The target is the sporulation protein SsgA from Amycolatopsis.

Target sequence: MSDDADFRTRNDISAGANTYRCTTVLQYWLADGRYFPTEVDLQYNSDDPFAVKCHFDAGTPAEVVWMFSRELLADGLFAPTGEGDVKVRPCPGDPLSVEIILWAPTGHTRYTADAADLTTFLFRTYEIVQPEDEVSYVDFDLELSRLEPR

Starting minibinder sequence: MVLRADKSNPKTAYLILLFAIGMIEDDLARQIANGEITEEEAEETAEILEKLREILEAVLKDEYSIEIVEYDSDEFSLEAKLSSEGVEVTVRER

In silico complex, binder last:
Amino acid sequence: MSDDADFRTRNDISAGANTYRCTTVLQYWLADGRYFPTEVDLQYNSDDPFAVKCHFDAGTPAEVVWMFSRELLADGLFAPTGEGDVKVRPCPGDPLSVEIILWAPTGHTRYTADAADLTTFLFRTYEIVQPEDEVSYVDFDLELSRLEPR
Amino acid sequence: MVLRADKSNPKTAYLILLFAIGMIEDDLARQIANGEITEEEAEETAEILEKLREILEAVLKDEYSIEIVEYDSDEFSLEAKLSSEGVEVTVRER
């Protein structure tokens, strides 16, 4: 038995890749300083090349989806960045951690994440649509060779 | 795959180094989960990750020097170079 066999079959994209998803873990922070691991699904689709989606509690009645710009994520990994209800910044004193604050009418939620995990996700999405191609991209034309810009 | 950022683009340099760290961390996690790595090999990988973190911190401090870090496994090889011109990461999949 190999879990990868069913996974690979389900993840094979037959007509050129236009979607990428992965699972990662965020730390959900309570006001008293405790935190708990939260598994989330990150998704990108070239049909909406400017945005990424983060699915909390995917596949359950409590599922929540947050959507924010891919550029916000990339910028926030490097320096404090905020657009509307989403703020992202490197954790002070720890460049391998990033803070994500989500604002809702009932208050805000604070998460921290592994910066390397988010960056790996970003670079996989760049294989589908490079940042400079976002405004002109037709999702079925993306080629992996464009990730070697020599 | 070759990823480059010159000194004028510290954001891209930072992201390239985070990508290198992430690739190696994912590979290490896979090897541990599959029982494919000894304690000594895991320690060697941890040393490589520490060197990459040092390079990442050097980029954030604009303290460029000449550093080369290499990683090799059954899945890929990776070379990260820091120099006076910036950062370069090369990945070759097997």

All structures and effects on binding described here are computed predictions, not measurements.

## Design 1: positions 3 and 19

Were the binder to carry Leu3Met and Phe19Asn, how would it fare against the starting design?

Result: Likely far worse. Binder residues 3, on the first strand, and 19, on the first helix, touch target Phe123 before and after. Small, polar asparagine is probably a poor substitute for a ring against this aromatic residue, though neither swap is tested alone. Binder Leu56 also loses contact with target Pro95.

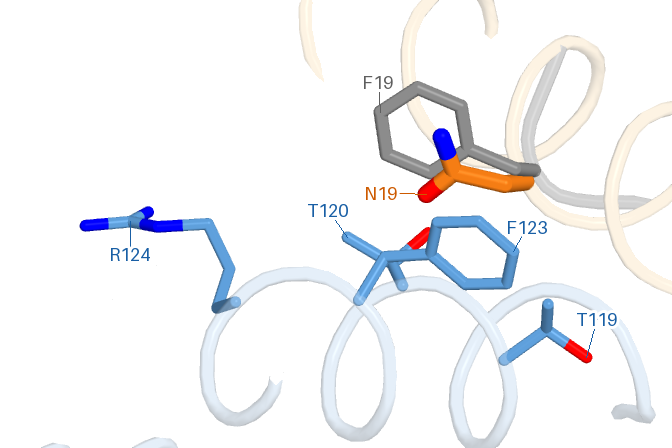
Phe19Asn near target Thr119, Thr120, Phe123 and Arg124, with the old side chain gray, the new one orange and target residues blue. The close-ups each come from a single predicted structure, whose polar contacts are dashed; the text follows the consensus of the predictions, so the two can differ.

## Design 2: positions 15 and 18

How does a variant with Leu15Glu and Leu18His compare with the running best?

Result: It fares far worse in the prediction. On the binder's first helix, Leu15 lies against target Leu77 and Phe123, and Leu18 against Ala115 and Thr119. The variant cannot be placed reliably, plausibly because this largely nonpolar surface offers little to charged or polar groups.

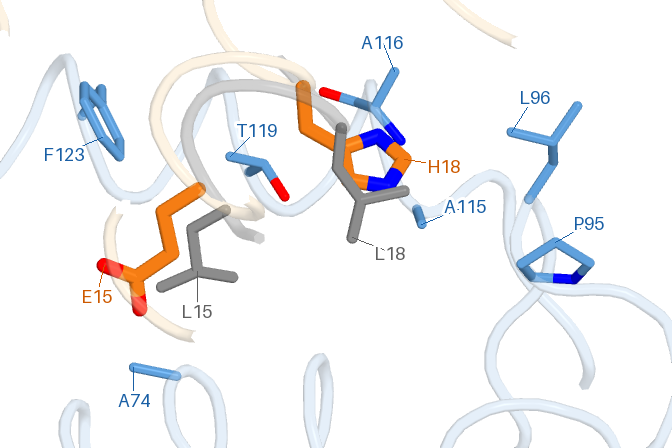
Leu15Glu and Leu18His near target Ala115, Thr119 and Phe123.

## Design 3: positions 14 and 29

How do Tyr14Trp and Ala29Val look for binding?

Result: Promising, as predicted binding improves. Like the tyrosine, binder Trp14 rests against target Phe78 and Pro95 and hydrogen-bonds to the Leu77 backbone, although the bond to Pro95's backbone goes. The binder shifts, and its Leu60 leaves Pro95. Position 29 has no steady target contact either way, so the broader ring is the likelier, but unproven, cause. Both swaps carry forward.

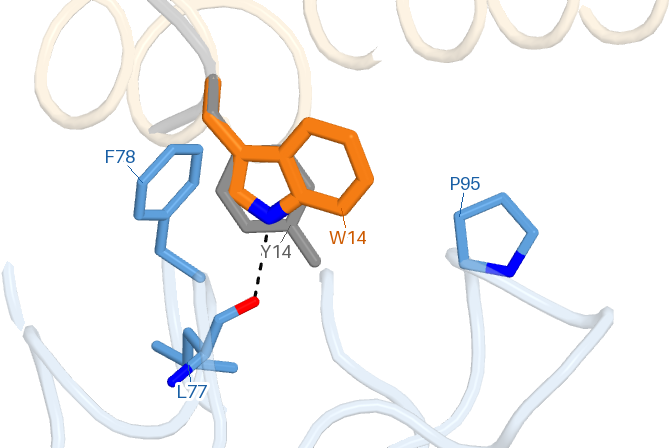
Tyr14Trp beside target Leu77, Phe78 and Pro95, with the old binder laid onto the new pose.

## Design 4: positions 14 and 15

Is the variant with Trp14Arg and Leu15Ser a poorer binder than the running best?

Result: Yes, it is predicted to be much poorer, and its placement is uncertain. The binder gives up the ring that meets target Phe78 and Pro95 and the leucine that spans Leu77 and Phe123. A flexible, charged arginine and a tiny serine probably cannot cover that hydrophobic patch.

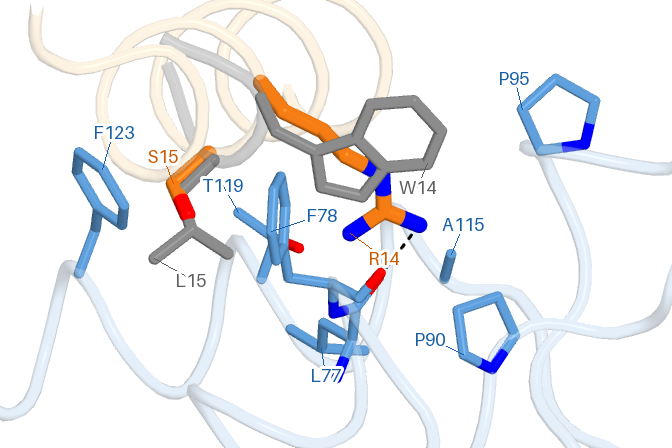
Trp14Arg and Leu15Ser near target Leu77, Phe78, Pro95 and Phe123.

## Design 5: positions 54 and 60

What impact do Glu54Lys and Leu60Gln have on binding strength?

Result: Predicted strength increases. Both positions lie on the binder's second helix, and neither touches the target consistently before or after. The pose shifts, but the contacts do not explain the gain. Both swaps join the running best.

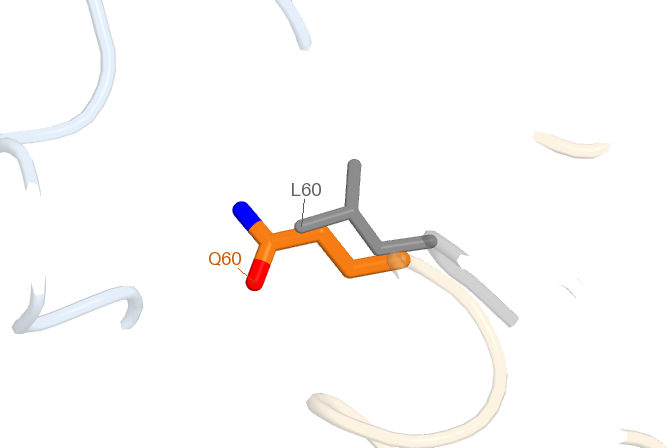
Leu60Gln, with no target residue close enough to be drawn.

## Design 6: position 4

Does Arg4Tyr do anything to binding at all?

Result: Not really; it is predicted to be about neutral. Arg4, on the binder's first strand, only grazes target Tyr137 and Asp139. The tyrosine finds no lasting contact as the pose shifts, so there seems little to lose here. The running best keeps arginine.

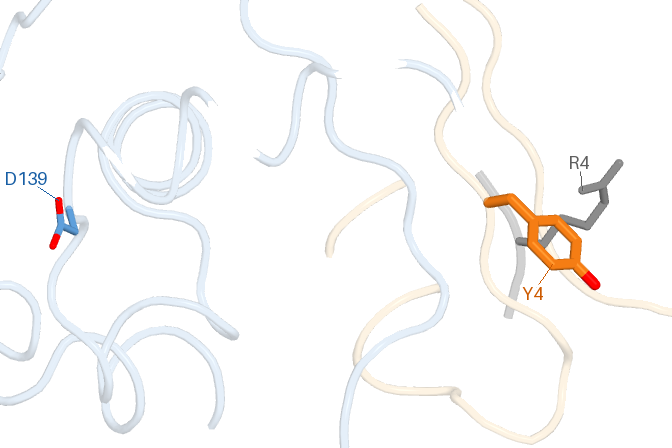
Arg4Tyr near target Asp139.

## Design 7: position 11

Were the binder to carry Lys11Phe, how would it fare relative to the running best?

Result: Likely far worse. Lys11, early in the binder's first helix, lies along target Ala74, Asp75 and Phe78 and forms a salt bridge with Asp75. Phenylalanine cannot pair with that charge and may be too bulky for the space. No dependable pose emerges.

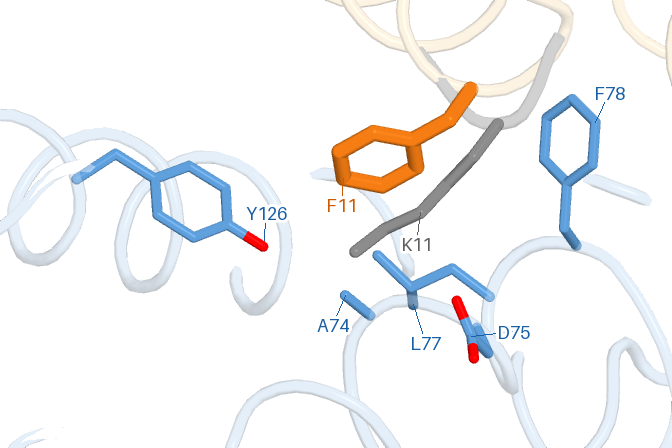
Lys11Phe near target Ala74, Asp75 and Phe78.

## Design 8: position 11 again

How does the Lys11Tyr variant compare with the running best?

Result: It is predicted to fare far worse, with no trustworthy placement. Tyrosine's hydroxyl could in principle hydrogen-bond to target Asp75, yet it does not rescue the ring. The site seems to prefer lysine's positive charge, its slender shape, or both.

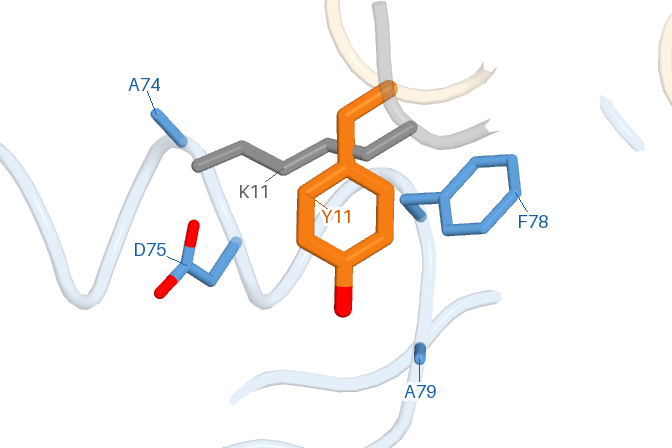
Lys11Tyr near target Ala74, Asp75 and Phe78.

## Design 9: positions 11 and 12

How does Lys11Tyr together with Thr12Val look for binding?

Result: Poor; predicted binding deteriorates sharply and the pose is unresolved. Binder Thr12 has no steady target contact to begin with, and valine there does not compensate for replacing the lysine that pairs with target Asp75. Lys11Tyr alone is enough for a loss this large.

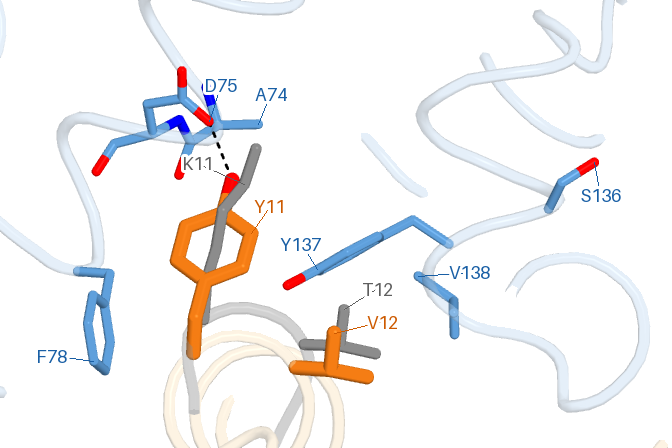
Lys11Tyr and Thr12Val near target Ala74, Asp75, Phe78 and Tyr137.

## Design 10: positions 18 and 25

Is the variant with Leu18Lys and Glu25Arg a poorer binder than the running best?

Result: Yes, far poorer by prediction, and it cannot be positioned with confidence. Binder Leu18 nestles among target Leu77, Ala115 and Thr119, where burying a lysine's charge would probably be costly. Binder Glu25 sits near target Asp114 and Asp117, which share its negative charge, but this pair cannot reveal what arginine does there by itself.

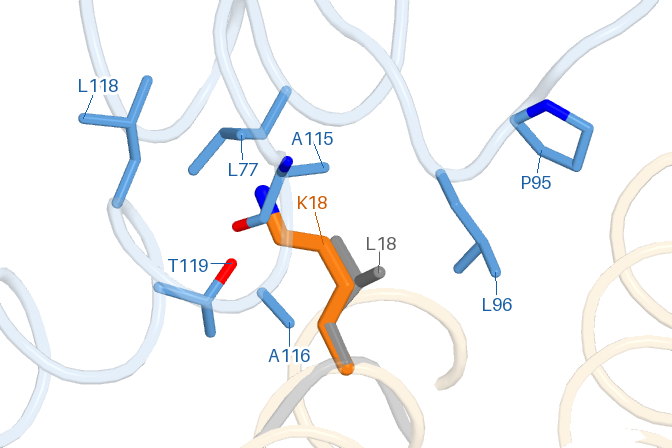
Leu18Lys near target Leu77, Ala115 and Thr119, with the variant laid onto the earlier design's pose.

## Design 11: positions 16 and 18

What impact do Ile16Leu and Leu18Val have on binding strength?

Result: Predicted strength decreases. Binder Leu16 meets target Phe123, which the isoleucine only brushes. Val18 keeps Ala115 and Thr119 and adds Leu96 and Ala116, but loses Leu77. As the pose shifts, binder Ile21 reaches target Leu96, while binder Arg53 loses a salt bridge with target Asp94. The new contacts apparently do not repay the losses.

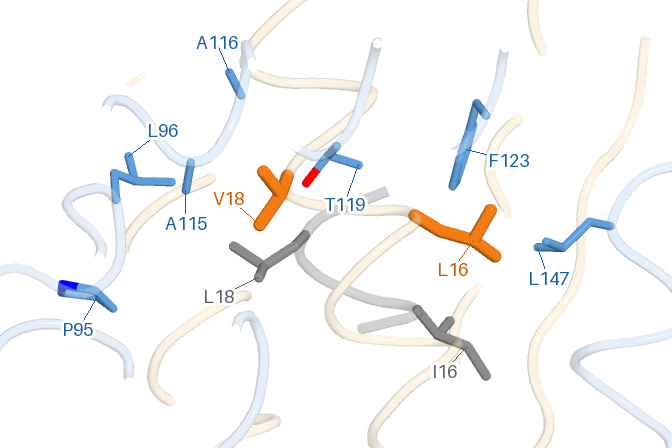
Ile16Leu and Leu18Val near target Leu96, Ala115, Thr119 and Phe123.

## Design 12: positions 18 and 22

Do Leu18Val and Gly22Ser do anything to binding at all?

Result: Yes, they weaken predicted binding greatly. Binder Val18 again trades target Leu77 for Leu96. Where Gly22 scarcely meets the target, Ser22 presses against Ala116 and hydrogen-bonds to its backbone and to Thr120. The binder moves, and its Lys11 slips off target Ala74. Valine may be too short, or serine may crowd a tight spot despite its new bonds.

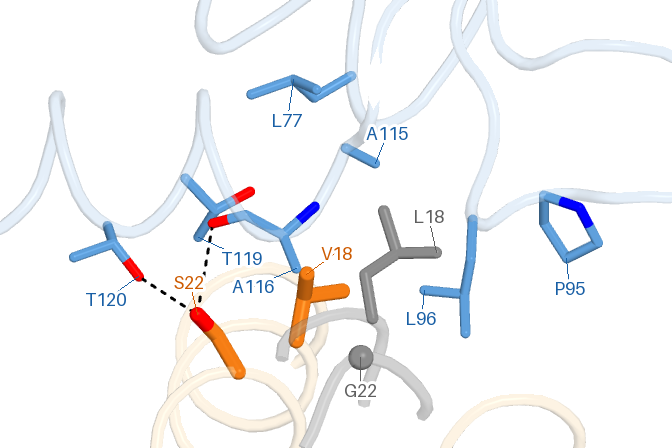
Leu18Val and Gly22Ser near target Leu77, Leu96, Ala116 and Thr120.

## Design 13: position 25

Were the binder to carry Glu25Arg alone, how would it fare relative to the running best?

Result: Likely better. Binder Arg25 forms salt bridges with target Asp114 and Asp117, presumably turning the glutamate's repulsion into attraction. The pose adjusts, bringing binder Ile21 against target Leu96. This swap carries forward, and it points to Leu18Lys as the source of the loss in design 10.

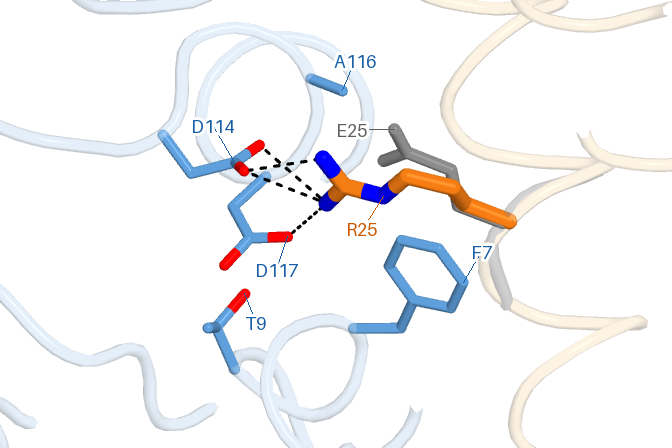
Glu25Arg beside target Asp114 and Asp117, with the old binder laid onto the new pose.

## Design 14: positions 15 and 25

How does a variant with Leu15Ile and Arg25Met compare with the running best?

Result: It fares far worse in the prediction, with no convincing pose. Uncharged methionine cannot keep binder Arg25's salt bridges to target Asp114 and Asp117. Isoleucine stays hydrophobic but branches nearer the backbone, so it may fit Leu77 and Phe123 less well than Leu15 does. Either swap could be responsible.

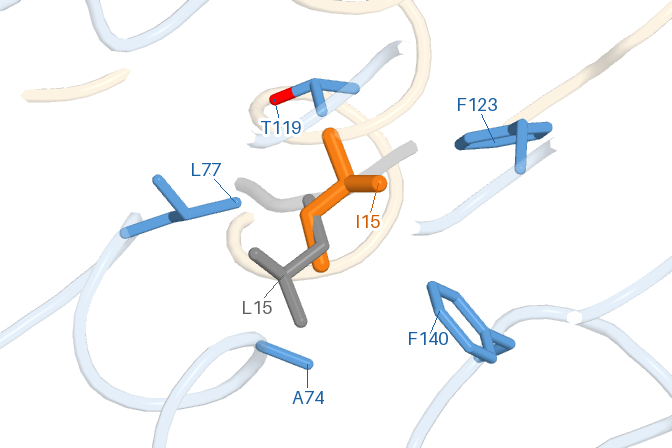
Leu15Ile near target Leu77, Thr119 and Phe123.

## Design 15: positions 22 and 29

How do Gly22Pro and Val29Ile look for binding?

Result: Poor; predicted binding deteriorates markedly. Binder Pro22 touches target Ala116, while position 29 still makes no steady contact. Proline tends to distort helices, which may explain the shifted pose. Binder Met1 gains target Phe123 and Glu127, and Leu18 gains Leu96, but Pro10 leaves Phe78, Ile21 leaves Leu96, and Arg25 loses its bridge to Asp114.

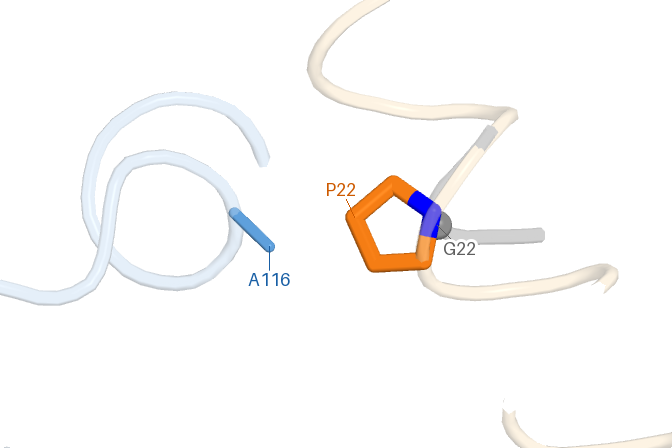
Gly22Pro beside target Ala116, with the old binder laid onto the new pose.

## What the target wants

The overall best is design 13, which carries Tyr14Trp, Glu25Arg, Ala29Val, Glu54Lys and Leu60Gln. It is predicted to bind far better than the starting design, with a confidently modelled interface.

Final sequence: MVLRADKSNPKTAWLILLFAIGMIRDDLVRQIANGEITEEEAEETAEILEKLRKILEAVQKDEYSIEIVEYDSDEFSLEAKLSSEGVEVTVRER

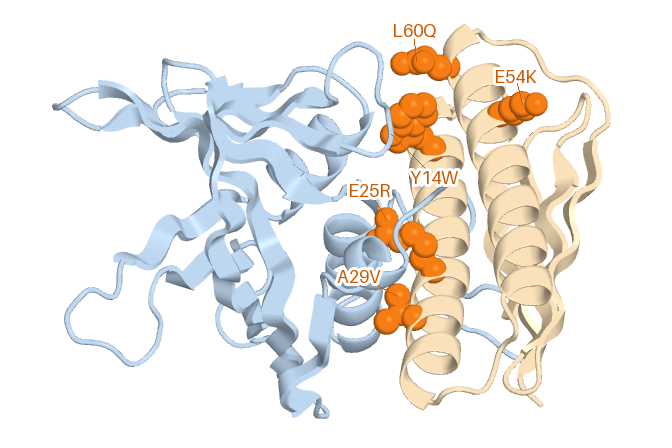
The whole final complex, with the target pale blue, the binder pale orange and side chains that differ from the start as orange spheres.

The predictions favor a hydrophobic face on the binder's first helix: a large aromatic at 14 against target Phe78 and Pro95, leucine at 15 against Leu77 and Phe123, leucine at 18 against Ala115 and Thr119, and phenylalanine at 19 against Phe123. Binder Leu3, Pro10, Ile21 and Leu56 extend that surface.

They also favor positive charges at both ends of this face, with binder Lys11 pairing with target Asp75 and Glu134, and Arg25 with Asp114 and Asp117. Binder Asp26 pairs with target Arg10, though it remains near the like-charged Asp117.

The predictions argue against phenylalanine or tyrosine at 11 and glutamate at 25. With less certainty, since these swaps come in pairs, they also discourage polar or charged residues in the hydrophobic face, isoleucine at 15, valine at 18, and serine or proline in place of Gly22.